Fitting an antibody to a helical patch of YbgF

A methionine lay among leucines on a helical face of YbgF, a Tol-Pal system protein from Hyphomicrobiales. Together they formed an oily patch, bordered by charged side chains and a short polar loop. This was the site for a series of antibody Fv variants, each compared with the best design so far, called the parent. All structures and binding effects here were computed, and only experiments could confirm them.

Target: MATLPPGGGPKDQYDLGYGYVLRKDYPLAEQTFRDFLRRYPGDRLALDAQYWLGESLFLQKNFREAADAFLVLTQKAGTNPKGADAFLRLGQSLAALNQKDMACASFAQVGARYPRASVNVKQAVEREQKRVHCL

Starting antibody: VH: EVQLVESGGGLVQPGGSLKLSCAASGFTSSYDTINWVRQAPGKGLEWVARILMDIFNYDTYYADSVKDRFTISRDDSKNTAYLQMNNLKTEDTAVYYCAREWFLRPKQFEYWGQGTLVTVSS VL: QTVVTQEPSLTVSPGGTVTLTCGSSTGAVTEDNYPNWVQQKPGQAPRGLIGSTDKKLSGTPARFSGSLLGGKAALTLSGVQPEDEAEYYCLLYYFGIGVFGGGTKLTVL

Predicted complex (target, then binder):
Amino acid sequence: MATLPPGGGPKDQYDLGYGYVLRKDYPLAEQTFRDFLRRYPGDRLALDAQYWLGESLFLQKNFREAADAFLVLTQKAGTNPKGADAFLRLGQSLAALNQKDMACASFAQVGARYPRASVNVKQAVEREQKRVHCL
Amino acid sequence: EVQLVESGGGLVQPGGSLKLSCAASGFTSSYDTINWVRQAPGKGLEWVARILMDIFNYDTYYADSVKDRFTISRDDSKNTAYLQMNNLKTEDTAVYYCAREWFLRPKQFEYWGQGTLVTVSS
Amino acid sequence: QTVVTQEPSLTVSPGGTVTLTCGSSTGAVTEDNYPNWVQQKPGQAPRGLIGSTDKKLSGTPARFSGSLLGGKAALTLSGVQPEDEAEYYCLLYYFGIGVFGGGTKLTVL
Repeated sequence: MATLPPGGGPKDQYDLGYGYVLRKDYPLAEQTFRDFLRRYPGDRLALDAQYWLGESLFLQKNFREAADAFLVLTQKAGTNPKGADAFLRLGQSLAALNQKDMACASFAQVGARYPRASVNVKQAVEREQKRVHCL
Repeated sequence: EVQLVESGGGLVQPGGSLKLSCAASGFTSSYDTINWVRQAPGKGLEWVARILMDIFNYDTYYADSVKDRFTISRDDSKNTAYLQMNNLKTEDTAVYYCAREWFLRPKQFEYWGQGTLVTVSS
Repeated sequence: QTVVTQEPSLTVSPGGTVTLTCGSSTGAVTEDNYPNWVQQKPGQAPRGLIGSTDKKLSGTPARFSGSLLGGKAALTLSGVQPEDEAEYYCLLYYFGIGVFGGGTKLTVL
């Protein structure tokens, strides 16, 4: 069951989904975050929910839907730091779909749009660019 | 139903310029890569140019034969792509097609226009 | 410059099987070249059949299949129909830059 009983709010639904992520129940995590985004599209946790939807799909190796979910996040994030994570995962999803030129374009957006991204994200981008042979 | 319509072709002298348009209708997504492909009379297809979507800053790719003379661009608010052709040569004479591919089905030319003829002749 | 090579023409009987090939002057064709197959009938605009080696586009008949074979891209038609008589172009990508082959004219007799 991916939806909380009556009386729960956005945070409770988010915590339920994240609980499924921690237990590696990625199909239930996916369902729970889809329900979150349907019910609470304007909530302050919506960007984080979008990220975990993409991550749950990615970990199920559903790379086409993962790419779609992360694409949506790149479009909504603006200056939010989750945009950097979104471009990284979008690139990884595209690489898994054997679209190396598009993956490289996505990885490049992290540096271009999020120069203050965390060290962990920047290092992951560099590793991915080498693995895919960007440039 | 998705339709692509090219326009702006015509007769032009060598050294001249033309701007082609490719308008899409029935298209419900802006998640696509746009290509121009040309075909000289009685000849095969030649890939010309490619432009990515806005999240990739509309990055562009060109065939060597047109690089520095042609510029591909797009206006997503009008669902239209453009090919600015400068310093035209007689070997640029061709039917010009636009072709679109979905971002998540990359390198799959799902939609083609009917083409617009460009004739470069004295 | 990079050259993409296709058989200039092939003939097949209705119901037969034919394989068109697509080679690269740079070496073996791989998935990194995203082989595409485009069909064009006389007097018509081109139509995409297959992209990224083996991914059938919407409306591509089941008798068409794509593969990599012997260092080349291949388009196989099994159970060829008279309406398959057309010119078939291979397109290979080299890191975002496309190059078409010269096309194969398929005659169905």

Antibody residues carry HC or LC for the heavy or light chain and are numbered sequentially along each. The methionine was target M102. In the starting model, the heavy chain covered it and target L71, while the light chain lay mainly along target N98, Q99 and K100.

The first step, K to S at HC position 107, was predicted to weaken binding greatly. This CDR-H3 lysine had made a hydrogen bond to target Q99 and a salt bridge to target D101. Serine is uncharged and probably too short to replace either, and the variant could not be placed reliably on the target.

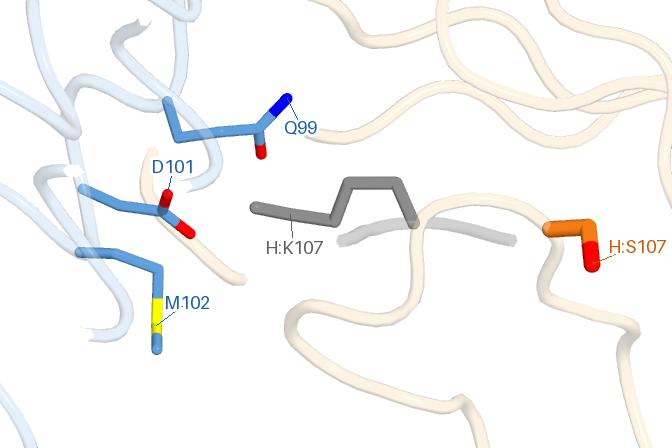
K to S at HC position 107, overlaid on the parent's pose near target Q99, D101 and M102, with the old side chain gray, the new one orange and target residues blue. These views use one predicted model apiece and draw its polar contacts as dashes; the description keeps to bonds found in a majority of the models.

Next came D to W at LC position 32 with F to W at LC position 95, a pair strongly disfavored by the calculation. The CDR-L1 aspartate had formed a salt bridge with target K100, and the CDR-L3 phenylalanine had rested against target C104. No dependable pose emerged, and either lost charge or added bulk could have been responsible.

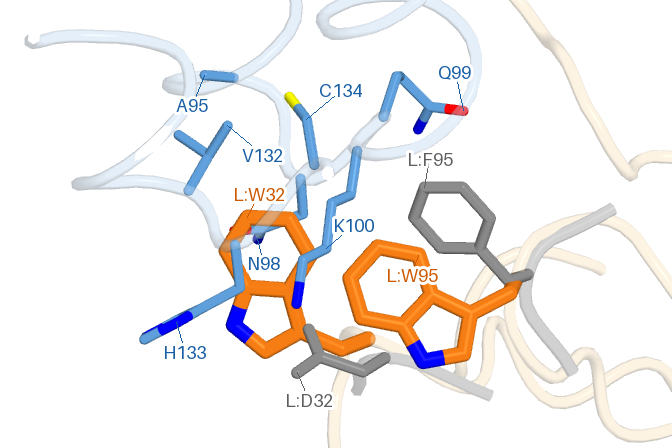
D to W at LC position 32 and F to W at LC position 95, near target N98, Q99 and K100.

Step three combined Y to S at HC position 31 with P to E at HC position 106, and was predicted to be harmless but no better. In CDR-H1, the tyrosine had lain against target L71 and hydrogen bonded to Q75, whereas serine only grazed them. In CDR-H3, proline's packing against target Q99 gave way to faint contact with L97 and Q99. The parent was kept.

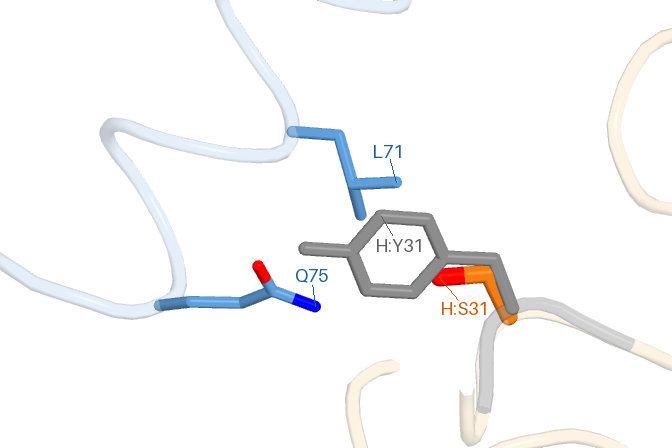
Y to S at HC position 31, beside target L71 and Q75.

With L to D at HC position 52, the antibody was far less likely to bind, by the model. This CDR-H2 leucine had leaned on target M102, and the variant had no convincing placement. Burying a carboxylate against methionine would probably cost it its surrounding water without offering a partner in return.

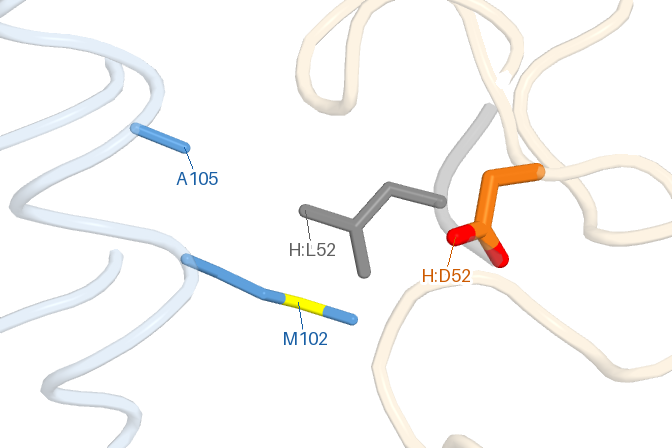
L to D at HC position 52, beside target M102 and A105.

F to H at HC position 56 was computed to be very unfavorable. The phenylalanine, also in CDR-H2, had nestled among target L90, M102, A105 and S106. Histidine keeps a ring but is smaller and more polar, likely a poor match for that largely nonpolar surface. Its pose was uncertain.

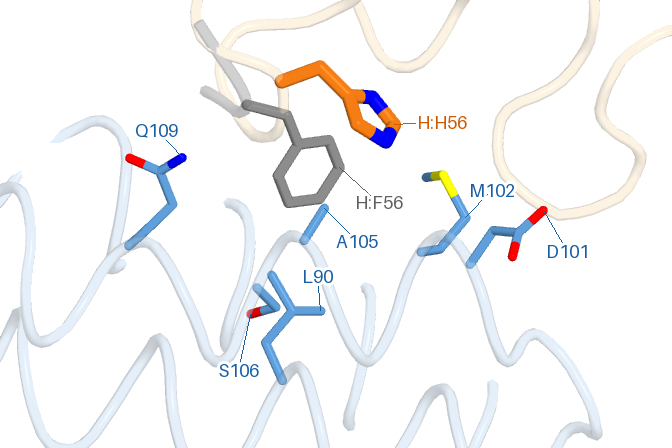
F to H at HC position 56, among target L90, M102, A105 and S106.

Step six paired P to D at HC position 106 with F to D at LC position 95, and was predicted to be harmful. Side chains that had touched target Q99 and C104, respectively, both became acids. The model could not settle on a pose, and this step alone could not divide the blame.

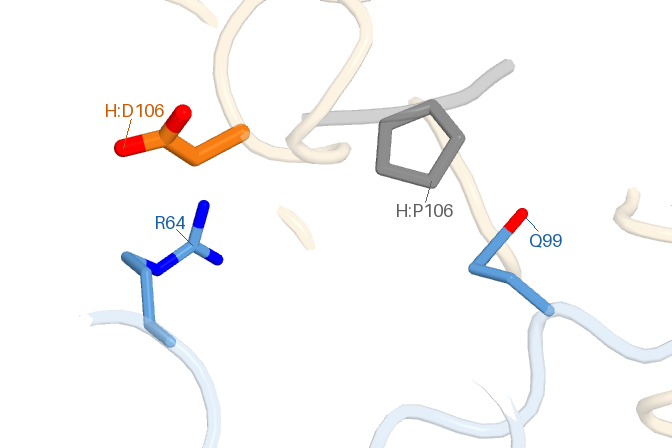
P to D at HC position 106, overlaid on the parent's pose near target R64 and Q99.

F to Y at HC position 103 was heavily disfavored by the calculation. This CDR-H3 ring had sat amid target L71, L90, L94 and M102. Tyrosine adds only a hydroxyl, but those side chains offer it no good hydrogen bond and perhaps no room. There was no reliable pose to check that explanation against.

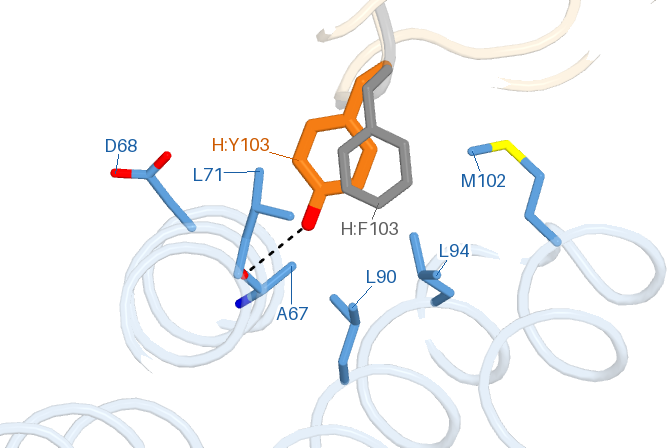
F to Y at HC position 103, among target L71, L90, L94 and M102.

Step eight, Y to D at HC position 31, was predicted to strengthen binding greatly, and this variant became the parent. Aspartate kept the contact with target L71 and the hydrogen bond to Q75, though it no longer packed against Q75. The large ring was apparently unnecessary. A compact hydrogen bond acceptor may suit this spot, although such similar contacts do not explain the size of the gain.

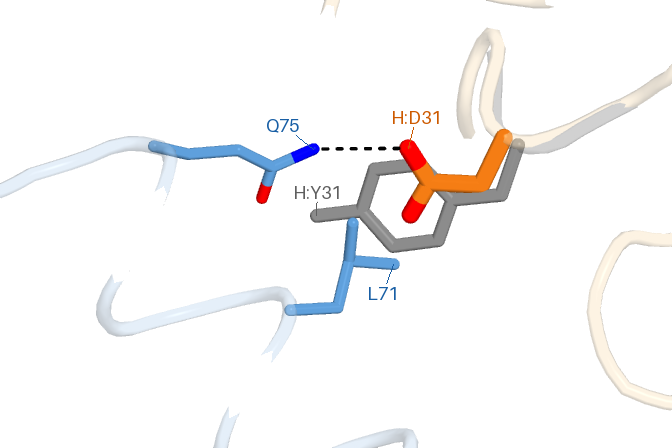
Y to D at HC position 31, beside target L71 and Q75.

D to F at HC position 31, together with I to L at HC position 55, was computed to be highly unfavorable. Phenylalanine cannot make aspartate's hydrogen bond to target Q75. The CDR-H2 isoleucine had fitted against target L71 and F87, with its backbone bonded to R113, and leucine branches differently. Either edit could have spoiled the fit, and the pose was left in doubt.

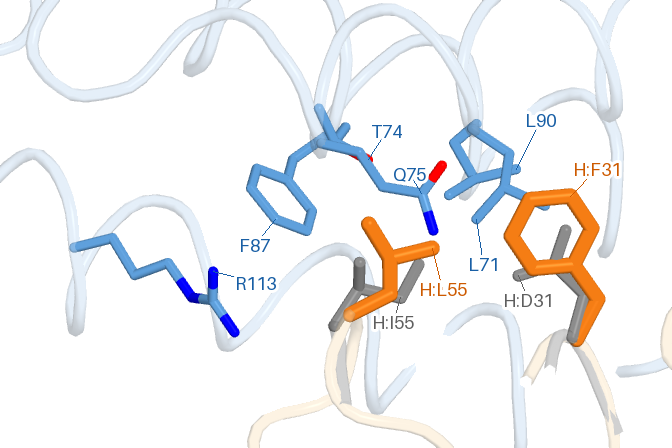
D to F at HC position 31 and I to L at HC position 55, near target L71, Q75, F87 and R113.

L to R at HC position 104 made the antibody much more likely to bind, by the model, and was carried forward. The CDR-H3 leucine had lain against target R64 and D68, with a backbone hydrogen bond to R64. Arginine lacked that bond but touched both residues and added a salt bridge to D68, the likely source of the gain. Nearby, HC F56 picked up target L94, while HC F103 lost touch with target L90 and M102.

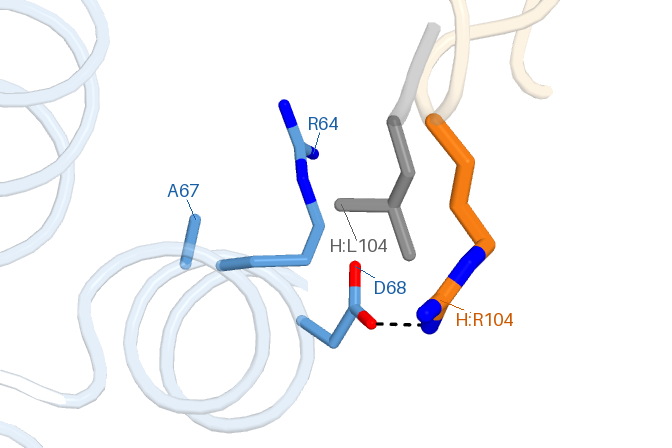
L to R at HC position 104, beside target R64, A67 and D68.

Step eleven joined R to G at HC position 50 with M to D at HC position 53, and was predicted to be very harmful. These CDR-H2 edits removed a salt bridge partner of target D101 and put an acid where methionine had covered target L71. Both are plausible costs, and the variant had no trustworthy pose.

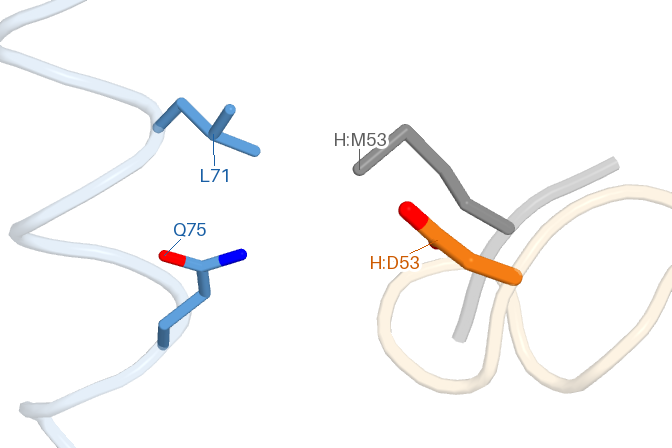
M to D at HC position 53, overlaid on the parent's pose near target L71 and Q75.

P to Y at HC position 106 was predicted to weaken binding sharply. Proline had touched target Q99 and M102, and tyrosine reached L94 and L97 as well. HC D54 gained a salt bridge to target R113 and HC F103 regained target M102, while HC R104 stopped packing against target R64. The wider contacts do not explain the outcome, but proline's rigid ring may have helped shape the loop.

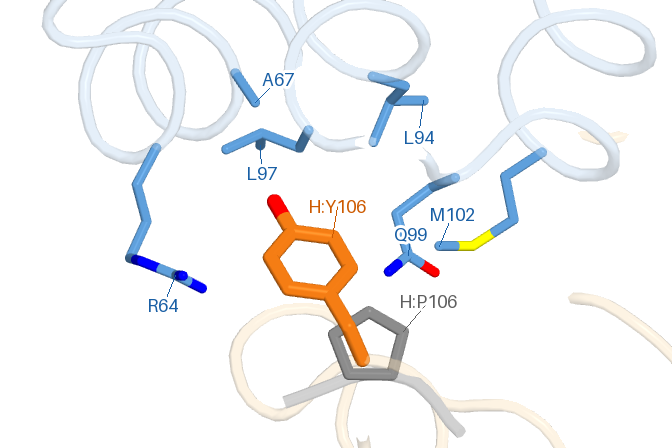
P to Y at HC position 106, near target L94, L97, Q99 and M102.

F to D at LC position 95, now on its own, was computed to be about neutral and was not kept. Packing against target C104 gave way to a light brush with K100. LC D32 lost its salt bridge to target K100, and HC F103 regained target M102. This tolerance points to the proline edit as the trouble in step six, though the parent had since changed.

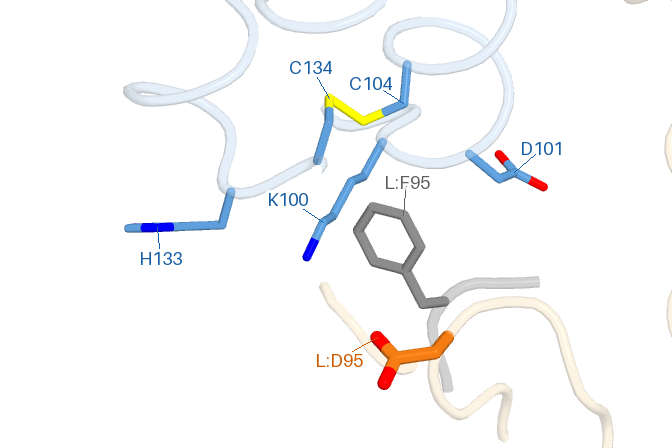
F to D at LC position 95, near target K100, D101 and C104.

Y to H at LC position 34 with L to F at LC position 57 was favored by the calculation, and both edits entered the parent. The CDR-L1 tyrosine had hydrogen bonded to the backbone of target N98 and K100 and rested on N98 and Q99. Histidine kept only the N98 contacts, and LC position 57, in CDR-L2, had no lasting contact before or after. Elsewhere, LC D32 and LC F95 gained packing on target N98 and K100, respectively, HC R104 came close to the like charge of target R64, and HC D54 lost its backbone bond to target R113. Neither edit could be credited alone.

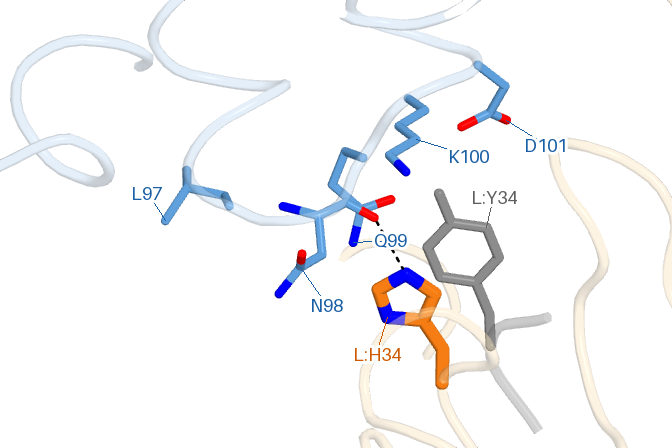
Y to H at LC position 34, beside target N98, Q99 and K100.

P to N at HC position 106 was computed to be strongly unfavorable. Asparagine traded proline's packing on target Q99 and M102 for a hydrogen bond to Q99. HC D54 recovered its bond to target R113, but HC F56 lost target L94, and HC R104 drew away from target R64 and lost a salt bridge that the parent made with target E65. These scattered changes would fit a shift in loop shape.

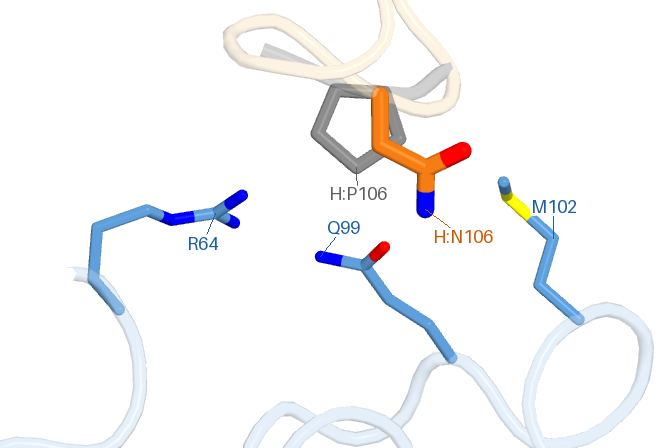
P to N at HC position 106, near target R64, Q99 and M102.

H to S at LC position 34 was predicted to be harmless, with no gain, so the parent stayed. Serine made no consistent contact in place of histidine's hold on target N98, and HC R104 lost its bridge to target E65. Those interactions therefore seemed dispensable.

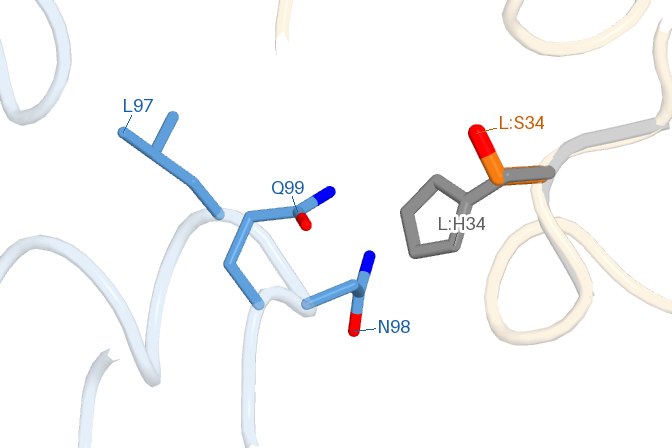
H to S at LC position 34, near target L97, N98 and Q99.

The best design came from step fourteen and was predicted to bind far better than the start. It carried Y to D at HC position 31, L to R at HC position 104, Y to H at LC position 34 and L to F at LC position 57.

Final antibody: VH: EVQLVESGGGLVQPGGSLKLSCAASGFTSSDDTINWVRQAPGKGLEWVARILMDIFNYDTYYADSVKDRFTISRDDSKNTAYLQMNNLKTEDTAVYYCAREWFRRPKQFEYWGQGTLVTVSS VL: QTVVTQEPSLTVSPGGTVTLTCGSSTGAVTEDNHPNWVQQKPGQAPRGLIGSTDKKFSGTPARFSGSLLGGKAALTLSGVQPEDEAEYYCLLYYFGIGVFGGGTKLTVL

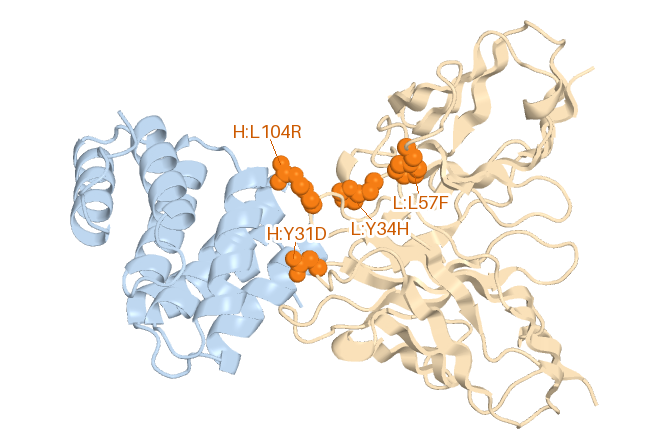
The final complex, with the target pale blue, the antibody pale orange and side chains that differ from the start as orange spheres.

The predictions favored a nonpolar center, with HC L52, F56 and F103 gathered around target M102 and the nearby leucines. A more polar side chain at any of the three was strongly disfavored, even one extra hydroxyl. HC M53 and I55 covered target L71, though neither was edited alone.

Around that center, the model preferred complementary charges and hydrogen bonds: HC K107 for target D101, HC R104 for target D68, and a compact HC D31 for target Q75. HC R50 and LC D32 also formed salt bridges, to target D101 and K100, but were tested only in pairs. Proline was the safest choice at HC position 106, where tyrosine and asparagine fared badly and glutamate was tolerated alongside a second edit that may have masked a cost. LC positions 34 and 95 were more forgiving. Overall, the predictions favored keeping the center oily, pairing the charges at its rim, and not trading that proline for extra contacts.